The target was UPF0346 protein PEPE_1063.

Target sequence: MKKSFFEYLMTQRNPQPNNEVEEFANQAFFDQVFPKQSRDFDEISKYLELNAGYLQSMSIFDSAWQRYLESEQF

Starting nanobody (VHH), numbered sequentially along the chain: QVQLVESGGGMVQPGGSLRLSCAASGFTFSRFGMHWVRRAPGKGPEWVSTISRSGTIISYADSVEGRFTISRDNAKNTLYLQMNSLKPEDTALYYCAKKDFTYLGLPEYYWGQGTQVTVSS

Predicted structure:
């Protein structure tokens, strides 16, 4: 069963974050309107571009997305 | 400490143009999508336009599409609305707005004081 991007991202949370993807995961956890069911890059990218002031840069999302794709390969 | 200060409103005849500005301070402007919202007399708020933080995603309400152009200058912390072909029904108080989250994780919008646009013969 494939995870949504949000479900993947939540596995990356760390109370003492070691990288920017973990920081993103920690902050996204509190975003109650994140599109939590989505697996669509363009939908999530658009959402973050419009709404996610907590995200320092969109390159962090690109990194998290690449990790998500790798996790979905098995 | 978030401040949004709209300006550029005024009185114009139908068919005229105005350019609204919104000066932003107290937050990292370049990280936030921005919005224009208007209130006509006796009506509730109406969304007008949205622009993403990078300026690459833009949308308009059907009633203004083709006549209004939203833009931003992240180096100057300023949001703009170019309004062309103005109609009497565009008469309203125009606000710029940003979305953020409370410490409870719920979205909240911050508004400026607004700038009045009046379109009449």

All structures and outcomes here came from computational prediction, and none was measured in an assay.

The first mutant, p.Ser52Asp, replaced a CDR2 serine that lay against target Glu49 and Leu50. It was predicted to perform far worse than the starting design, which remained the baseline. No reliable pose emerged, possibly because the new carboxylate was repelled by Glu49 or needed more room than serine.

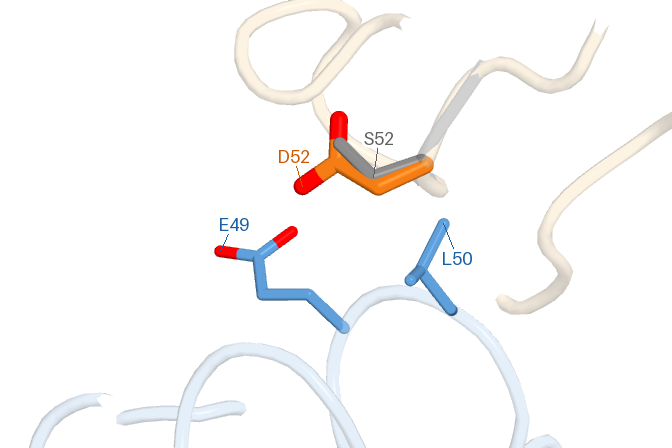
p.Ser52Asp overlaid on the baseline pose beside target Glu49 and Leu50, with the old side chain gray, the new one orange and target residues blue. The close-ups each come from a single predicted structure, whose polar contacts are dashed; only those that persist from model to model count as bonds in the text.

In CDR1, p.Arg31Asn replaced an arginine that rested on target Gln56. The predicted result was, in a word, neutral, and the baseline stood. Asn31 touched target Gly53 instead, while binder Arg53 lost its hydrogen bond to the Gln56 backbone. A positive charge at position 31 seemed dispensable.

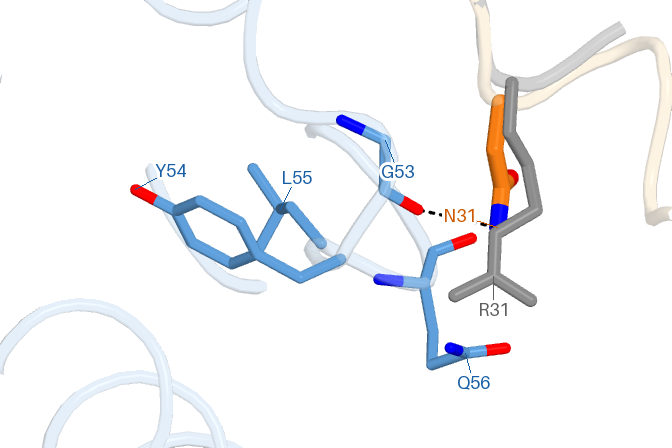
p.Arg31Asn with target Gly53, Tyr54, Leu55 and Gln56.

The replacement p.Thr56Asn altered a CDR2 residue that only grazed target Glu49. This mutant was modelled to engage the target about as strongly as the baseline and was not kept. Asn56 made equally little contact, as might be expected at the edge of an interface.

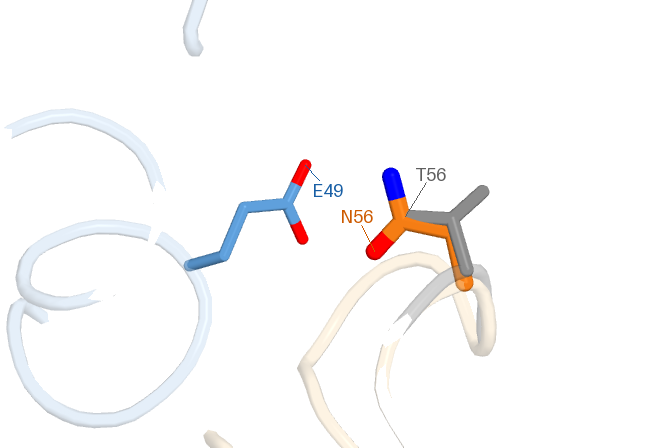
p.Thr56Asn with target Glu49.

With p.Gly33Ala, a methyl group was added to a CDR1 residue that scarcely reached target Glu49 and Leu50. Predicted binding improved, and this mutant became the baseline. Ala33 settled against Leu50, although binder Pro107 lost contact with target Val33. The methyl probably filled a small hydrophobic gap beside the target helix, and it may also have stiffened the binder's loop.

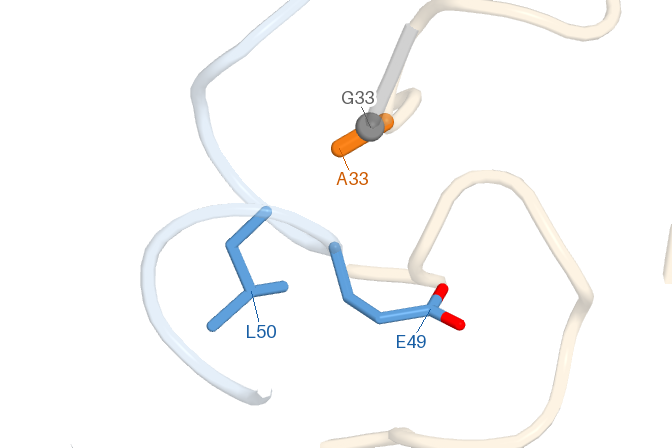
p.Gly33Ala with target Glu49 and Leu50.

In CDR2, p.Ser54Arg replaced a serine that hydrogen-bonded to target Glu49 through both backbone and side chain. The computed effect on affinity was detrimental, so serine stayed. Arg54 formed a salt bridge with Glu49 and reached target Met58, but the serine's hydrogen bonds were gone and binder Ser52 no longer touched target Leu50. A flexible charge pair apparently did not make up for short, well-placed hydrogen bonds.

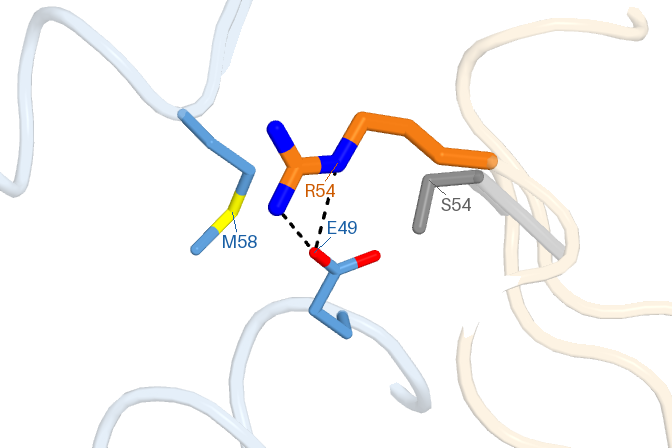
p.Ser54Arg with target Glu49 and Met58.

In CDR3, p.Phe101Leu removed an aromatic ring that sat against target Asp31, Val33 and Tyr54. The mutant was predicted to perform better than the baseline, and Leu101 was carried forward alongside Ala33. Leucine kept the Asp31 and Tyr54 contacts and gave up Val33, which binder Pro107 touched once more. The smaller hydrophobic side chain may have let CDR3 fit more comfortably against these target loops.

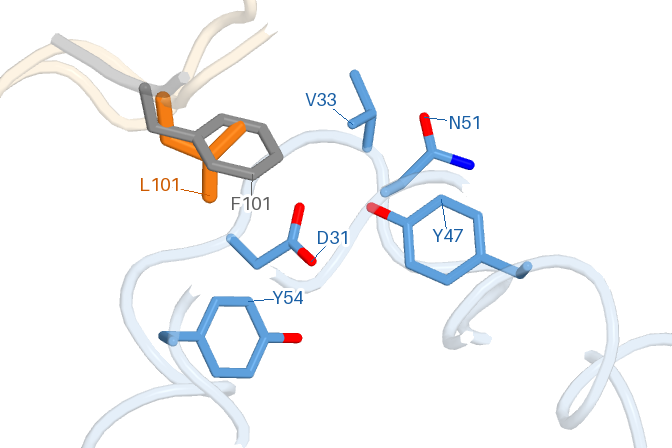
p.Phe101Leu with target Asp31, Val33, Tyr47, Asn51 and Tyr54.

Next door, p.Thr102Asn changed a CDR3 residue with no persistent target contact. In a word, the prediction was better, and Asn102 joined the baseline. It had no lasting contact with the target either, so the contacts did not explain the gain.

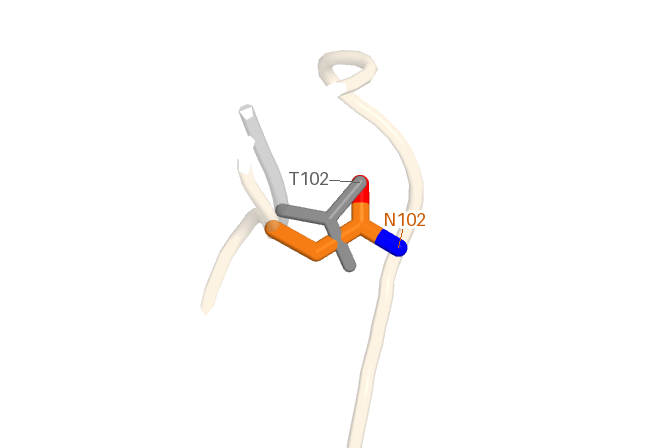
p.Thr102Asn, with no target residue near enough to be drawn.

The mutant p.Gly105Ala altered a CDR3 glycine whose backbone hydrogen-bonded to the backbone of target Gln32. It was modelled to engage the target far less strongly than the baseline and was dropped. Ala105 touched Gln32 without that bond, and binder Leu101, Leu106 and Pro107 lost their respective contacts with target Tyr54, Gln32 and Val33. Glycine probably allowed a backbone shape or close approach that even a methyl group disturbed.

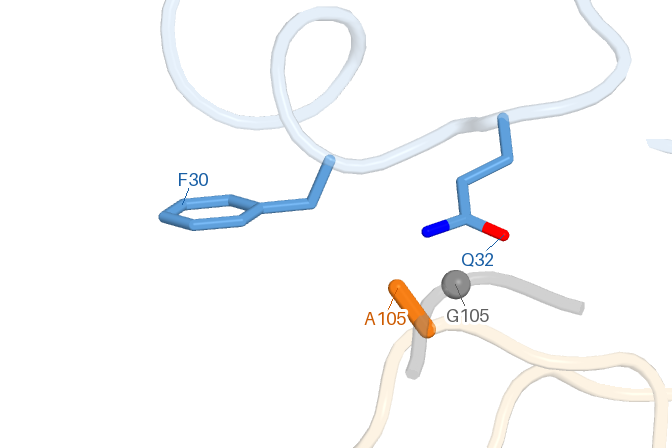
p.Gly105Ala with target Phe30 and Gln32.

The replacement p.Arg53Tyr removed a CDR2 arginine that lay against target Glu49 and Met58, shared a backbone hydrogen bond with Glu49, and bonded to the backbones of target Ala52, Leu55 and Gln56. Predicted binding deteriorated sharply, leaving the baseline unchanged. The mutant could not be placed with confidence. A rigid ring with a single hydroxyl presumably could not reproduce arginine's spread of hydrogen-bond donors.

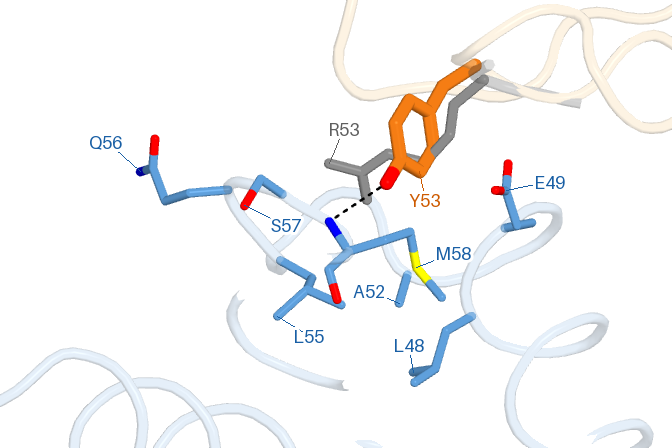
p.Arg53Tyr with target residues including Glu49, Ala52, Leu55, Gln56 and Met58.

At the same position, p.Arg53Lys exchanged the arginine spanning target Glu49, Met58 and the intervening loop for another positive residue. The expected effect on affinity was detrimental, and arginine was retained. Lys53 kept the Glu49 contacts and bonded to the backbones of target Leu48 and Ala52, but lost Leu55, Gln56 and Met58. Charge alone seemed insufficient without the reach and breadth of the guanidinium group.

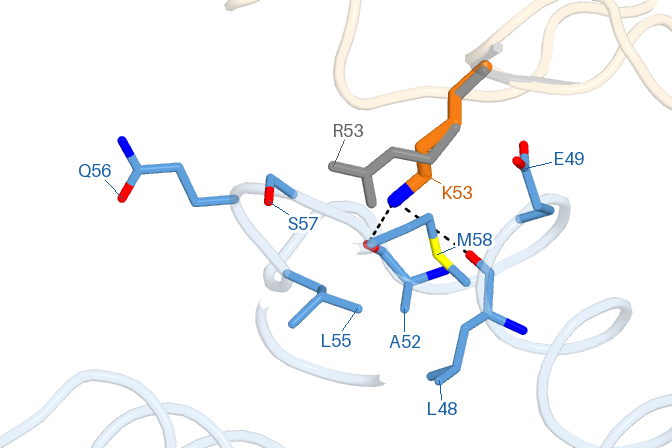
p.Arg53Lys with target residues including Leu48, Glu49, Ala52, Leu55 and Gln56.

Further along CDR2, p.Ile57Pro replaced a side chain that covered target Lys46, Glu49 and Leu50. The mutant was predicted to perform far worse than the baseline and was set aside. Pro57 held no stable contact, and binder Ser52, Arg53 and Ser54 each lost a hydrogen bond to Glu49. Proline likely distorted CDR2 as well as removing the isoleucine's packing.

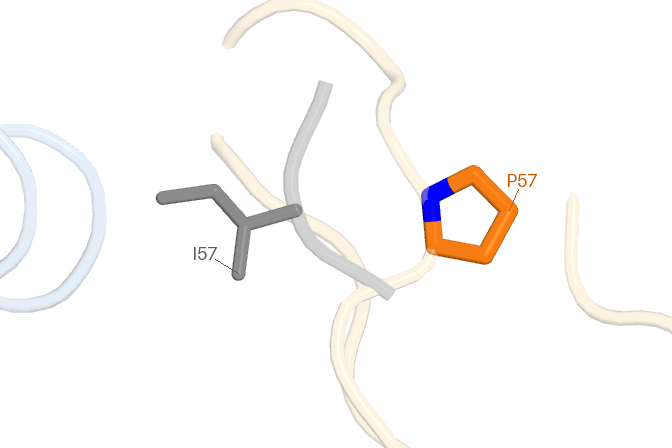
p.Ile57Pro, with the baseline binder overlaid on the mutant's pose and no target residue near enough to be drawn.

With p.Thr56Arg, a long positive side chain replaced the threonine that brushed target Glu49. The prediction could be summed up as neutral, and threonine stayed. Arg56 gained a salt bridge with Glu49 and a hydrogen bond to target Ser45. At this apparently peripheral site, the cost of ordering and desolvating arginine may have cancelled their value.

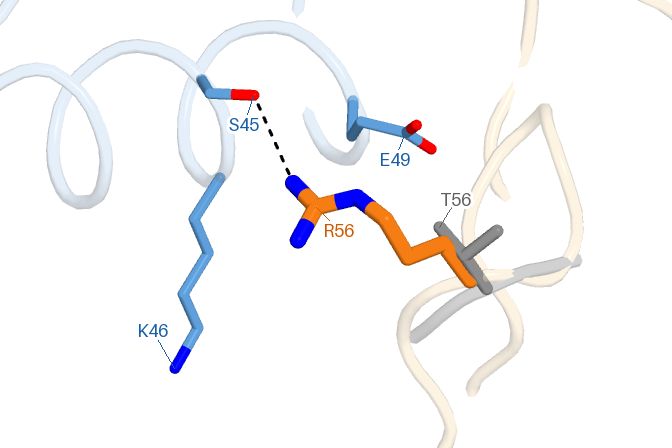
p.Thr56Arg with target Ser45, Lys46 and Glu49.

In CDR3, p.Pro107Leu replaced a proline that leaned on target Val33. The mutant was computed to engage the target about as strongly as the baseline and was not adopted. Leu107 kept Val33 and added target Asn51, while binder Leu106 lost target Gln32. The gain and loss plausibly offset each other.

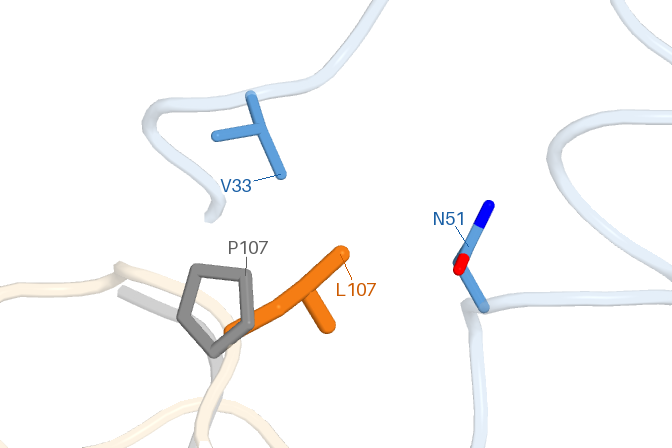
p.Pro107Leu with target Val33 and Asn51.

The replacement p.Arg31Asp reversed the charge of a CDR1 residue that, in this baseline, touched target Gly53 and Gln56. Predicted binding fell steeply, so arginine remained. No dependable pose was obtained. Since asparagine had been tolerated in the starting design, the negative charge was a likelier cause than the loss of arginine, perhaps because the target was acidic overall.

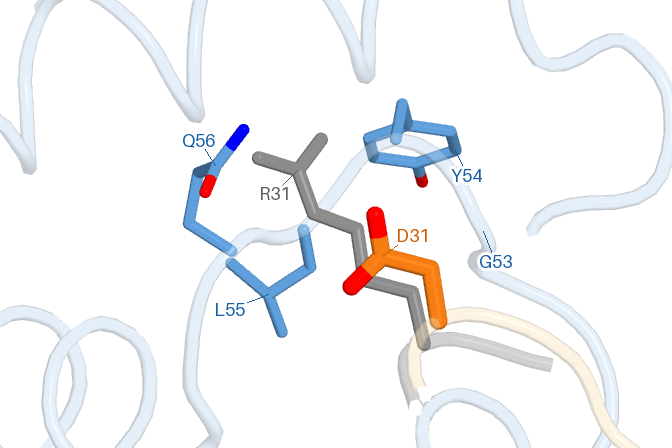
p.Arg31Asp with target Gly53, Tyr54, Leu55 and Gln56.

The mutant p.Gly105Val put a branched side chain where glycine paired with the backbone of target Gln32. The modelled effect on affinity was severely detrimental, and the baseline stood. Val105 made no lasting contact, binder Leu106 lost Gln32, and binder Leu101 shifted from target Asp31 and Tyr54 to Val33 and Asn51. As with alanine, a side chain here appeared to unseat CDR3.

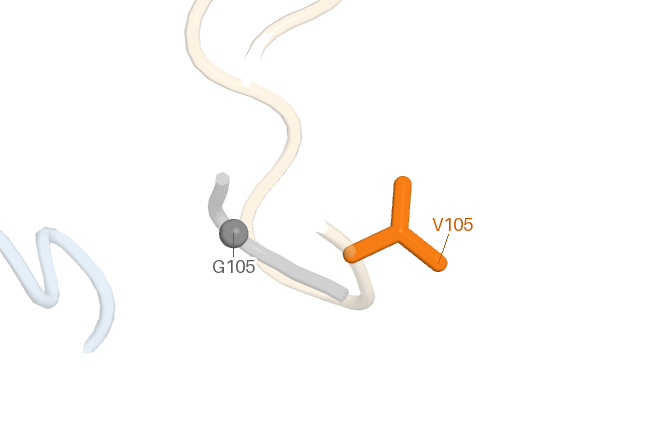
p.Gly105Val, with the baseline binder overlaid on the mutant's pose and no target residue near enough to be drawn.

With p.Arg53Val, a short hydrophobic residue replaced the arginine that contacted target Glu49, Ala52, Leu55, Gln56 and Met58. This mutant was predicted to fare far worse than the baseline and was discarded. Its placement on the target was uncertain. Valine's side chain offered no hydrogen-bond donor, which probably left the target loop without its partner.

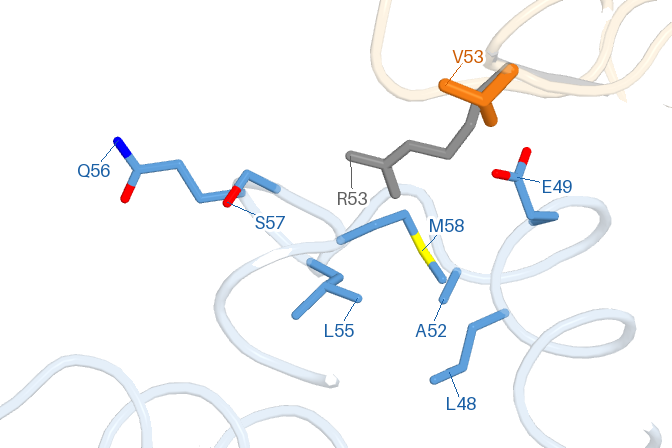
p.Arg53Val overlaid on the baseline pose, with target residues including Glu49, Ala52, Leu55, Gln56 and Met58.

The replacement p.Gly105Arg introduced a long charged residue at the glycine bonded to the target Gln32 backbone. In short, the prediction was far worse, and glycine was kept. Arg105 only skimmed Gln32, and the backbone bond was absent. Small, branched and charged replacements had all lost this bond, suggesting that the position needed glycine itself.

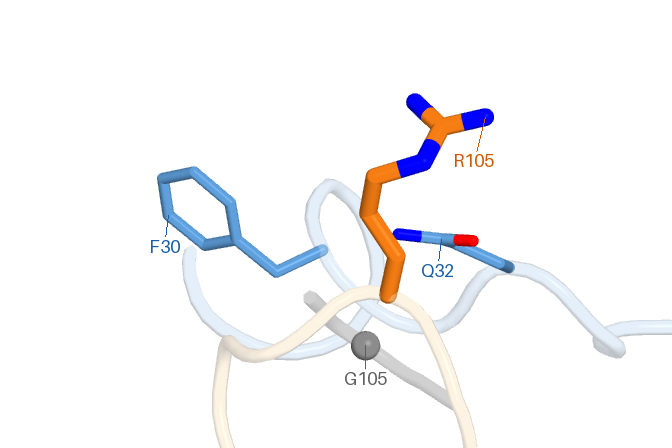
p.Gly105Arg with target Phe30 and Gln32.

In CDR2, p.Ser52Arg replaced a serine that now both touched and hydrogen-bonded to target Glu49. The mutant was expected to engage the target far less strongly than the baseline and was not retained. It yielded no trustworthy pose. With both charges disfavored here, serine's small size and hydroxyl probably mattered more than charge complementarity.

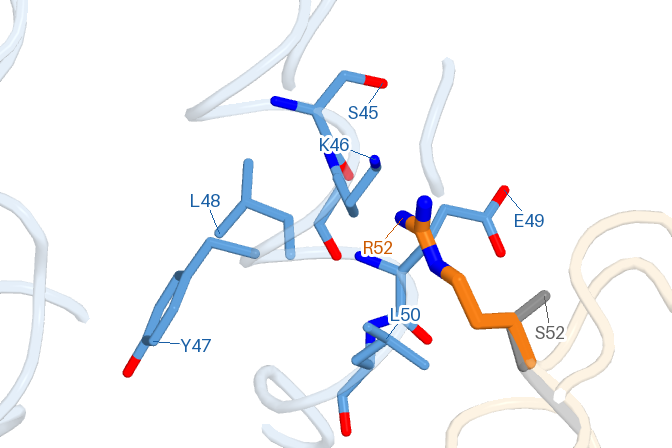
p.Ser52Arg overlaid on the baseline pose, with target Ser45 through Leu50.

In CDR1, p.Phe32Lys replaced a ring that rested on target Gly53. Predicted binding deteriorated greatly, and the baseline was unchanged. Lys32 still touched Gly53, so the contacts alone did not account for the drop. The flat ring may have covered the glycine better or helped hold CDR1 in shape.

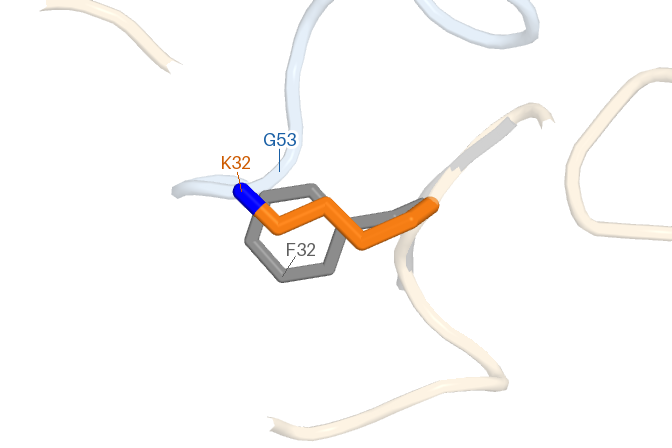
p.Phe32Lys with target Gly53.

The best design overall combined p.Gly33Ala, p.Phe101Leu and p.Thr102Asn. It was predicted to bind far better than the starting nanobody, with a confidently modelled interface.

Final sequence: QVQLVESGGGMVQPGGSLRLSCAASGFTFSRFAMHWVRRAPGKGPEWVSTISRSGTIISYADSVEGRFTISRDNAKNTLYLQMNSLKPEDTALYYCAKKDLNYLGLPEYYWGQGTQVTVSS

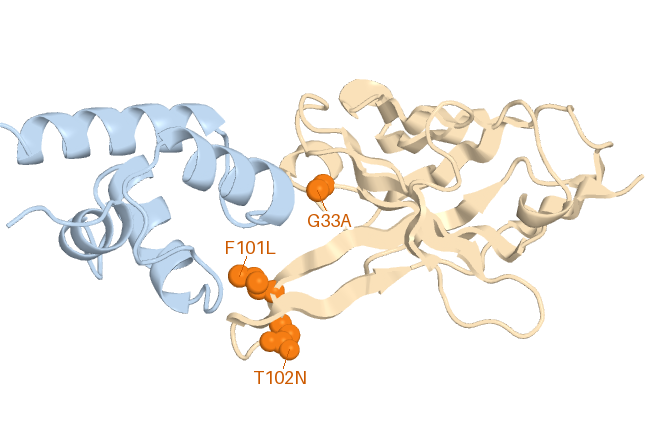
The final complex, with the target pale blue, the binder pale orange, and the side chains of binder Ala33, Leu101 and Asn102 as orange spheres.

Taken together, the predictions favored a CDR2 that gripped the target helix around Glu49. This called for small hydrogen-bonding serines at binder positions 52 and 54, a hydrophobic Ile57 across target Lys46, Glu49 and Leu50, and Arg53 reaching the backbones of target Ala52, Leu55 and Gln56. In CDR1, they favored aromatic Phe32 over target Gly53 and a small Ala33 against target Leu50. In CDR3, they favored Leu101 over phenylalanine against target Asp31 and Tyr54, and Gly105 for backbone pairing with target Gln32, with binder Leu106 and Pro107 covering Gln32 and Val33. Binder Asn102 was preferred for no evident structural reason, and binder Lys99 bonded to target Asn51 but was never varied.

The predictions disfavored any tested substitute for binder Arg53 or Gly105, either charge at position 52, arginine at 54, proline at 57, aspartate at 31 and lysine at 32. Binder positions 56 and 107 tolerated the replacements tried, as position 31 did asparagine. New salt bridges to target Glu49 brought no predicted gain, and that residue appeared best served by close hydrogen bonds from the binder's serines and backbone.